The target is HEPN domain-containing protein.

Target sequence: MAKDYKACPELLDADLAKVMKKVSYAVERAKVLNSPHEGYAYIFASMEQLWKGVTDPAASSTKPLHDGLNLSGAAVRYVLDLTTLSHLPGEDDLQVALDAVEQEVRKATLKHKPMVSGFEAYGVIAEEVDELWELVRPDEGRTRMAQTEALQVAAMGVRYVLDVVGVD

Starting binder, an 83-residue minibinder: SKEKEKAVVEEFLDKFEELVDKHLKDKDDKKKAKKAAKDLKKAGGLTVKEVGPILYDAAYQAGNDDLLKGFFDLAEEAEAAAQ

A model of the two together, with the target as the first chain:
């Protein structure tokens, strides 16, 4: 493959910086969330849009990029609006959240093979979204555990862009 | 500086309209996407940080790959110039 992030960490650094910047725009576009159920629904709707793009042969060629960025943006919005981030004095919440997503992406890249298709990406994303639901349903959607699951959802959206869609 | 920021924003908005003209073909689609930039020019007094997300939304709604990719490049350039 032309892109092997395990073998070339500098390539991952460059591509991840590009994707995270694009995610920041998606976060700024995303609606402010008022409750964990609303946050879950927004993330789930974003995942459904990604599935529609994967399965629709008539879908716009731009849709996969939008869907990955919007999913990650929705999950970051969840973290920002519904959970508490620990950060150093002078750091802003958005940058702390984006850095946390980046760390989740790096962990996943070390542990797993690249996603090979939109179908695989959807399955991986759906697993993380289900795990978030299992925390939202019993009213644990504002906890550190829910924050971690939302960060993992965001990371899988970023991995979809890196591995399947392409950063350019 | 405030004067530098104003000049950077004006160039960002102008270049966004040029990018729209370059990549969109339908006259009504062009007009719709450019409206965001025209409204921001009329409002004035905005920073790159404030205009970027609004232009992103316009590029996103247009549904054109080249426009969206061009917007990201343009936004990166504008953010660097504003520092």
């Amino acid at each position: 493959m032309a892109k092997d992030y395990k073998a070339c960490p500098e390539l991952l650094d460059a591509d991840l910086a590009k994707v995270m910047k694009k995610v920041s725009y998606a976060v700024e576009r995303a609606k402010v969330l008022n409750s964990p159920h609303e946050g879950y629904a927004y993330i789930f709707a974003s995942m459904e849009q990604l599935w529609k793009g994967v399965t629709d042969p008539a879908a716009s060629s731009t849709k996969p990029l939008h869907d990955g960025l919007n999913l990650s943006g929705a999950a970051v919005r969840y973290v920002l609006d519904l959970t508490t981030l620990s950060h150093l004095p002078g750091e802003d919440d958005l940058q702390v959240a984006l850095d946390a997503v980046e760390q989740e992406v790096r962990k996943a890249t070390l542990k797993h093979k690249p996603m090979v298709s939109g179908f695989e990406a959807y399955g991986v994303i759906a697993e993380e979204v289900d795990e978030l639901w299992e925390l939202v349903r019993p009213d644990e959607g504002r906890t550190r555990m829910a924050q971690t699951e939302a960060l993992q959802v965001a990371a899988m959206g970023v991995r979809y862009v890196l591995d399947v869609v392409g950063v350019d | 500086s405030k004067e530098k920021e104003k000049a950077v924003v004006e160039e960002f908005l102008d270049k966004f309209e040029e990018l729209v003209d370059k990549h969109l073909k339908d006259k009504d689609d062009k007009k719709k996407a450019k409206k965001a930039a025209k409204d921001l020019k009329k409002a004035g007094g905005l920073t790159v940080k404030e205009v970027g997300p609004i232009l992103y939304d316009a590029a996103y709604q247009a549904g054109n790959d080249d426009l969206l990719k061009g917007f990201f490049d343009l936004a990166e350039e504008a953010e660097a110039a504003a520092q």

Everything that follows is computed, not measured: a structure prediction model supplied the poses, and its own interface score, not a laboratory assay, decided whether each variant counted as better or worse.

Trial 1 tried Q61V/A82L; binding to the target was predicted to rise. Q61, on the binder's helix 3, made only slight contact with the target's R29, and V61 did the same. On helix 4, neither A82 nor L82 held a steady target contact. Elsewhere, the binder's D65 gained a hydrogen bond to the target's S60, while E79 lost one to the target's Y25. These small shifts don't clearly explain the gain, and the two mutations can't be told apart. Both were carried forward in the new incumbent.

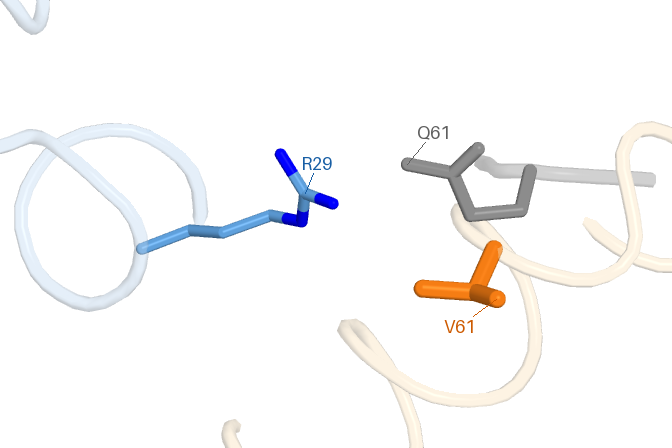
Q61V on the binder, with the target's R29. In every panel, a dashed line is a polar contact in that particular model; the discussion ignores those that don't recur across predictions.

In trial 2, the A75M/E79R variant showed far poorer predicted binding. Both positions are on helix 4. In the incumbent, the small A75 rested against the target's Y25, and E79 lay along the target's K21 and formed a salt bridge with it. With the mutations in place, the model no longer settled on a trustworthy pose. One likely factor is charge, since R79 would set a positive side chain near the positive K21, but M75 changed at the same time and may share the blame. The incumbent stayed as it was.

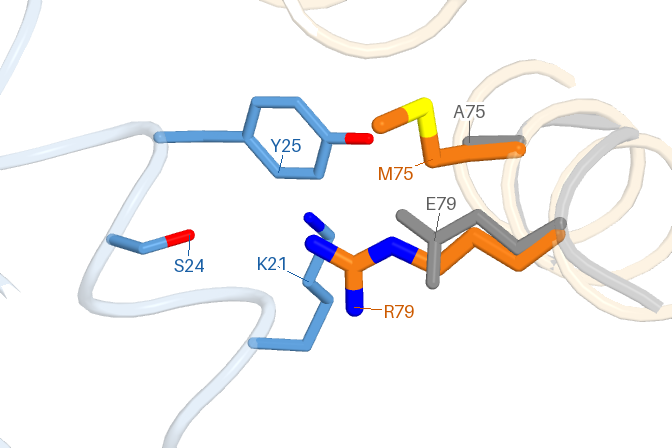
A75M and E79R laid onto the earlier pose, with the target's K21, S24 and Y25.

Trial 3 tested F72R alone, and its predicted effect on binding was strongly unfavorable. F72, on helix 4, had been in contact with the target's K22 and Y25. The model could not place the R72 variant reliably. Because this was a single mutation, the loss belongs to it. The probable reason is that arginine swaps an aromatic ring for a positive charge close to the target's own positive K22. F72 was kept.

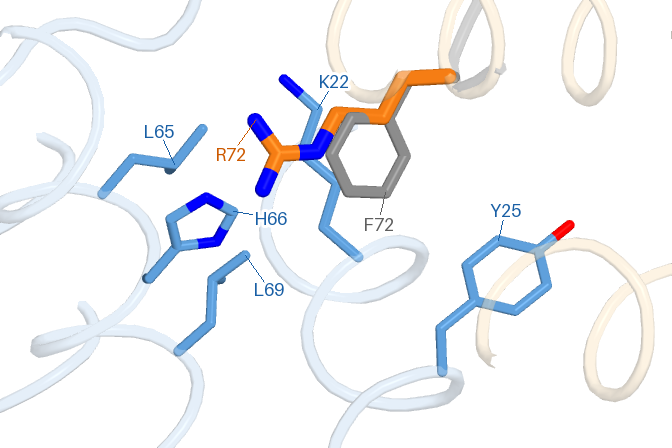
F72R laid onto the earlier pose, with the target's K22, Y25, L65, H66 and L69.

Carrying F71I/A75Q in trial 4, the binder was, in relation to the incumbent, badly impaired in predicted binding. F71 and A75 both sit on helix 4, and both had touched the target's Y25. The variant gave no dependable pose, so no new contacts can be read from it. I71 lacks the aromatic ring that F71 offered to Y25, which may have hurt, though Q75 is also larger and more polar than alanine. The pair doesn't show which mattered more. Neither mutation was kept.

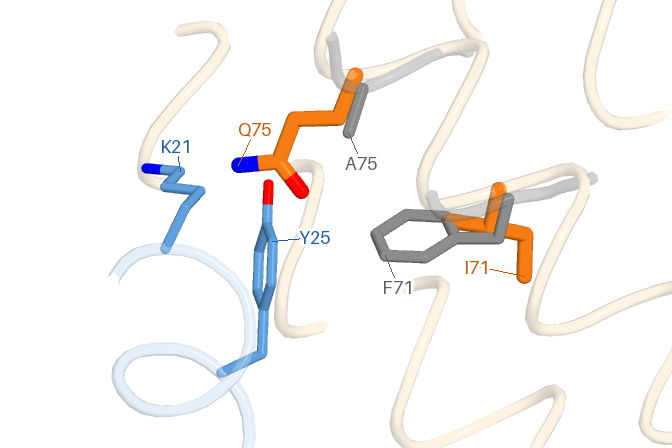
F71I and A75Q laid onto the earlier pose, with the target's K21 and Y25.

Trial 5 tried Y56F/F71Y; binding was predicted to drop sharply. On helix 3, Y56 had lain against the target's Y25 and R29; on helix 4, F71 had met Y25 as well. The pair amounts to moving a hydroxyl group from one ring to the other. Predicted confidence in the pose collapsed. A polar hydroxyl at position 71 may be unwelcome beside Y25, but this trial alone can't separate the two mutations. The incumbent was unchanged.

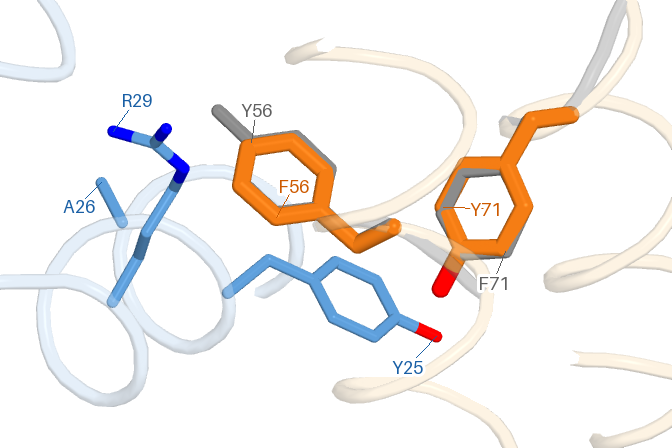
Y56F and F71Y laid onto the earlier pose, with the target's Y25, A26 and R29.

In trial 6, the P53Q/E79D variant showed essentially unchanged predicted binding. P53, on helix 3, had contacted the target's Y25 and E28. Q53 kept both contacts, and its side chain added a hydrogen bond to the backbone of Y25. On helix 4, D79 kept the salt bridge with the target's K21 but lost the broader contact that E79 had made, plausibly because aspartate is shorter. The binder's F72 also gained contact with the target's L69. Whether a gain and a loss cancelled out is unknown. With no clear advantage, the incumbent kept P53 and E79.

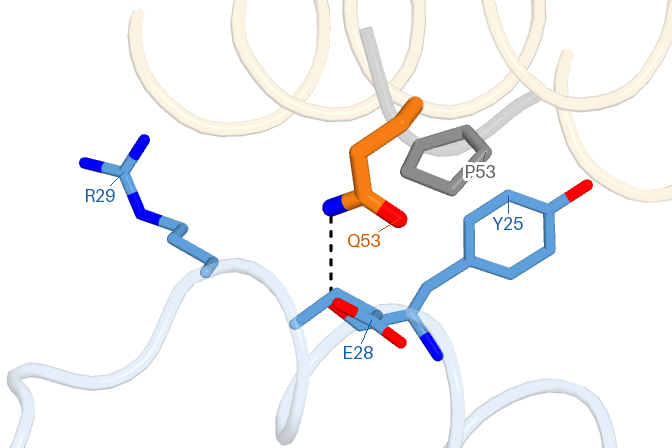
P53Q on the binder, with the target's Y25, E28 and R29.

Trial 7 tested D57N/F72W, and its predicted effect on binding was favorable. On helix 3, D57 had held a salt bridge with the target's R29; N57 gave up that charge pairing but stayed in contact with R29. On helix 4, W72 kept F72's contacts with the target's K22 and Y25, reached L69 too, and formed a hydrogen bond to H66. Nearby, the binder's Y56 now touched H66, and the D65 side chain bonded to the backbone of S61. Tryptophan's larger aromatic surface offers a reasonable explanation, although the share owed to N57 is unresolved. Both mutations were carried forward.

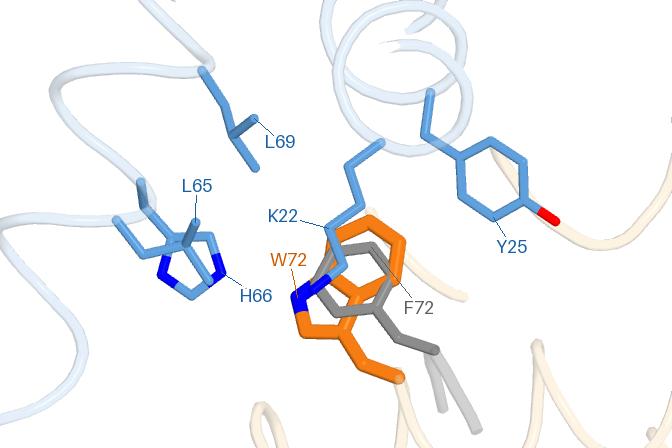
F72W on the binder, with the target's K22, Y25, L65, H66 and L69.

Carrying V48L/W72D in trial 8, the binder was, in relation to the incumbent, far worse in predicted binding. V48, on helix 3, had only grazed the target's Y25. W72, on helix 4, had the much larger role, touching K22, Y25 and L69 and bonding to H66. No reliable pose came back. The likelier culprit is D72, a small charged side chain in place of a broad aromatic one, but L48 was not tested separately. W72 and V48 remained.

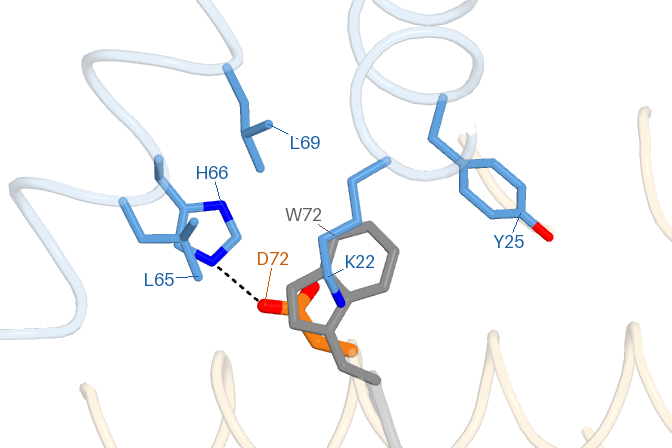
W72D on the binder, with the target's K22, Y25, L65, H66 and L69.

Trial 9 tried Y56F on its own; binding was predicted to rise. On helix 3, Y56 had been touching the target's Y25, A26, R29 and H66, and F56 touched the same four residues. The contacts therefore don't show where the gain came from. One possible reason is that the tyrosine hydroxyl had no listed hydrogen bond to the target, so a less polar ring gave up nothing visible. The same mutation had been part of the failed pair in trial 5, which shifts suspicion there toward F71Y, although the incumbent had changed in between. F56 was carried forward.

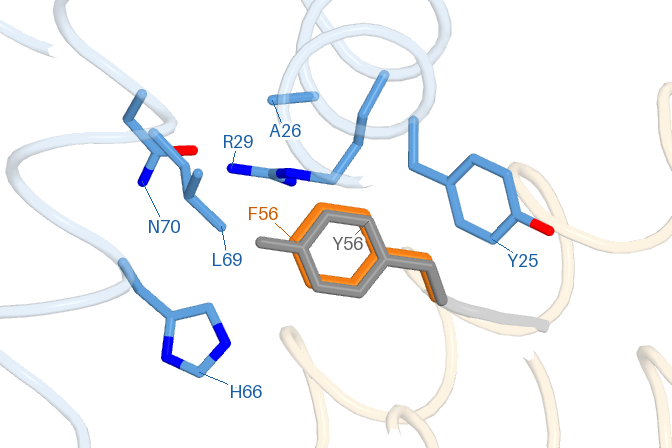
Y56F on the binder, with the target's Y25, A26, R29, H66, L69 and N70.

In trial 10, the L68F/K69M variant showed far poorer predicted binding. These neighbors sit on helix 4. L68 had rested against the target's H66, while K69 had touched T62 and formed a hydrogen bond to S61. The model lost confidence in how the variant docks. M69 can't replace lysine's charged, hydrogen-bonding end, which may be part of the problem; the bulkier F68 may be another part. The incumbent kept L68 and K69.

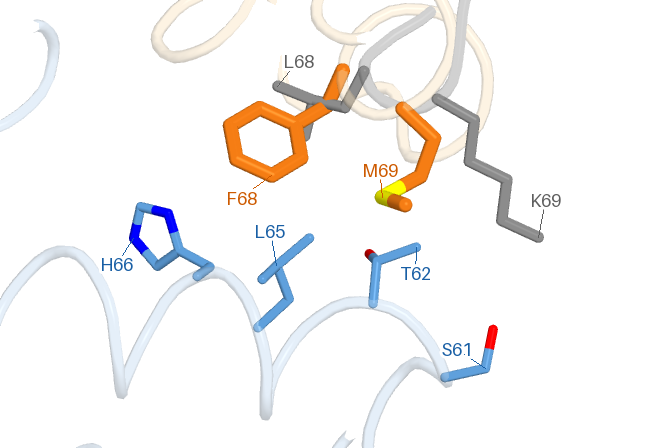
L68F and K69M on the binder, with the target's S61, T62, L65 and H66.

Trial 11 tested F56I/D65Q, and its predicted effect on binding was strongly unfavorable. F56, on helix 3, had been in contact with the target's Y25, A26, R29 and H66. D65, on helix 4, had hydrogen bonds to S60, S61 and T62, including one to the backbone of S61. None of this could be traced in the variant, whose pose was unreliable. I56 removes an aromatic ring and Q65 removes a negative charge, so either could plausibly contribute. Both mutations were dropped.

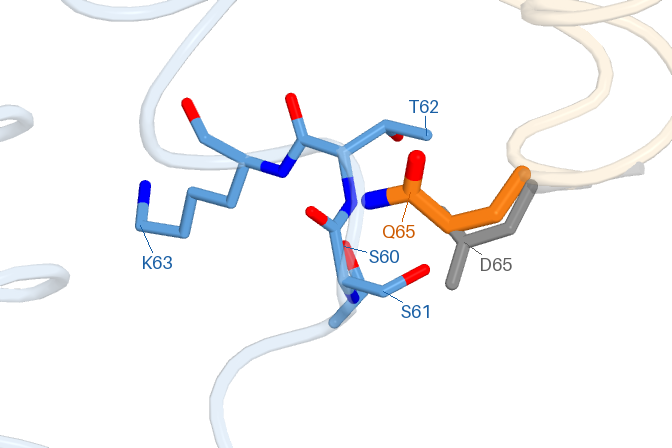
D65Q laid onto the earlier pose, with the target's S60, S61, T62 and K63.

Carrying A75T/E79H in trial 12, the binder was, in relation to the incumbent, severely impaired in predicted binding. On helix 4, A75 had touched the target's Y25, and E79 had paired its negative charge with the target's K21. The variant produced no pose worth trusting. H79 has no negative charge to offer K21, a probable cost, but T75 was also bulkier and more polar than alanine, so the blame stays shared. A75 and E79 were retained.

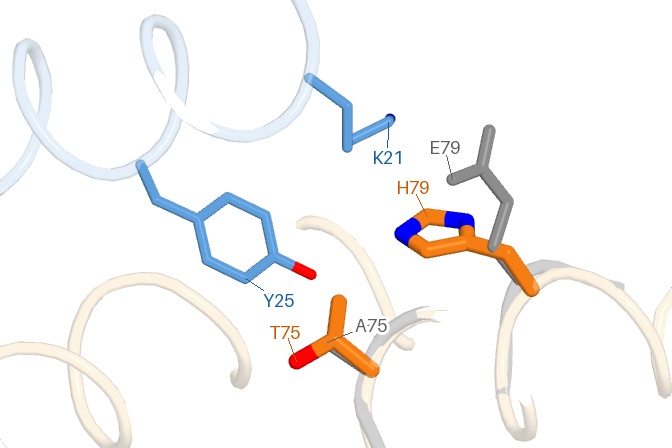
A75T and E79H laid onto the earlier pose, with the target's K21 and Y25.

Trial 13 tried K49E/F71L; binding was predicted to drop heavily. K49, on helix 3, had made only faint contact with the target's D92, while F71, on helix 4, had lain against Y25. Again the model offered no firm pose. E49 would bring a negative charge toward the negative D92, which could be unfavorable, yet L71 also removed an aromatic ring. The pair leaves the cause open, and the incumbent stood.

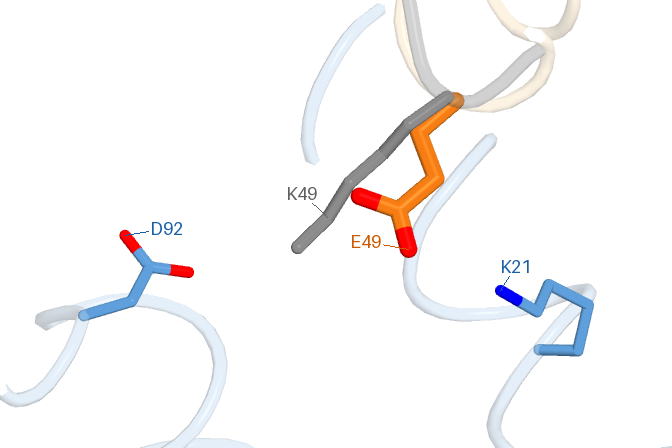
K49E laid onto the earlier pose, with the target's K21 and D92.

In trial 14, the Y60H/K69D variant showed far poorer predicted binding. Y60, on helix 3, had touched the target's R29 and H66 and formed a hydrogen bond to N70. K69, on helix 4, had bonded to S61 and touched T62. With both replaced, the docked arrangement became uncertain. Histidine is smaller than tyrosine and may not cover the same ground, but D69 also reversed a charge, so neither can be singled out. Y60 and K69 were kept.

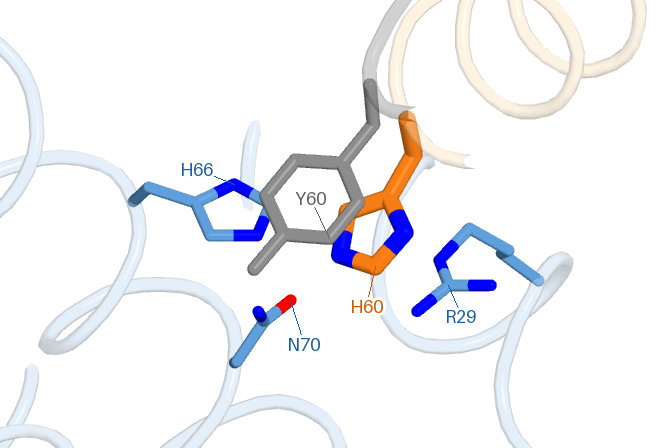
Y60H on the binder, with the target's R29, H66 and N70.

Trial 15 tested D65Q/A75I, and its predicted effect on binding was strongly unfavorable. This time a pose could be read. On helix 4, Q65 still touched the target's S60 and T62 and bonded to T62, but the bonds to S60 and S61 were gone. I75 still touched Y25. Farther off, F56 lost A26, Y60 lost H66, and K69 lost its bond to S61. The loss of aspartate's charge probably weakened this hydrogen-bonding cluster, though I75 may have disturbed the fit too. The incumbent stayed.

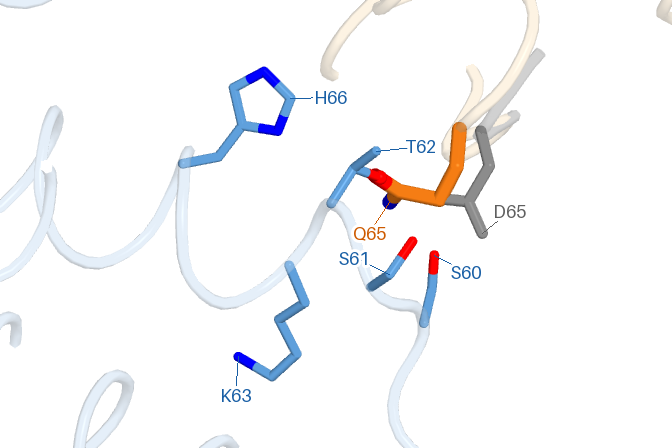
D65Q on the binder, with the target's S60, S61, T62, K63 and H66.

Carrying D65N/L68F in trial 16, the binder was, in relation to the incumbent, much worse in predicted binding. On helix 4, N65 kept contact with the target's T62 but lost every hydrogen bond D65 had made. F68 shifted from H66 to T62 and L65. The binder's Y60 also lost its contact with R29 and its bond to N70, and K69 lost its bond to S61. Asparagine is close to aspartate in size, so the missing charge is a plausible cause, but F68 clouds the reading. Neither mutation was adopted.

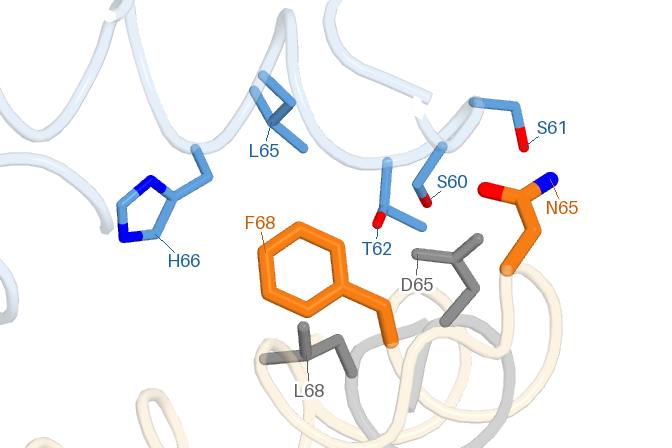
D65N and L68F on the binder, with the target's S60, S61, T62, L65 and H66.

The best design overall is therefore the incumbent from trial 9, which carries Y56F, D57N, Q61V, F72W and A82L. It was predicted to bind far better than the starting binder.

Final binder: SKEKEKAVVEEFLDKFEELVDKHLKDKDDKKKAKKAAKDLKKAGGLTVKEVGPILFNAAYVAGNDDLLKGFWDLAEEAEAALQ

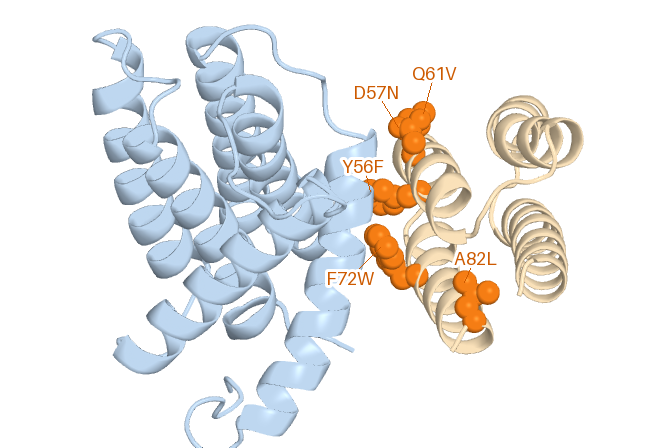
The whole final complex, target in pale blue and binder in pale orange, with side chains that differ from the start as orange spheres.

What the predictions favor is a two-helix surface with aromatic side chains at its center and well-placed charges around them. Position 72 gives the clearest lesson: it wants a large aromatic. Arginine failed there on its own, aspartate failed alongside V48L, and tryptophan came with a gain, though paired with D57N. Position 56 also favors an aromatic ring, with phenylalanine predicted better than tyrosine in the later background. At 71, phenylalanine is the safe choice, since isoleucine, tyrosine and leucine all appeared in failed pairs. Y60 and L68 are likewise best left alone, on similarly paired evidence.

Among the polar positions, D65 serves the target's S60, S61 and T62, and neither glutamine nor asparagine stood in for it successfully. K69 supports the same patch. Position 79 wants a negative charge facing K21: aspartate was tolerated alongside P53Q, while arginine and histidine appeared in failures. Position 75 seems to want something small, as methionine, glutamine, threonine and isoleucine all came with large losses, though never alone. Position 57 can evidently do without its charge, because asparagine still engages R29, and position 53 looks more forgiving.

The main things to avoid are positive charge near K21 and K22, loss of aromatic surface around Y25, and extra bulk at position 75. Where mutations were tested only in pairs, these remain working hypotheses, best checked one mutation at a time.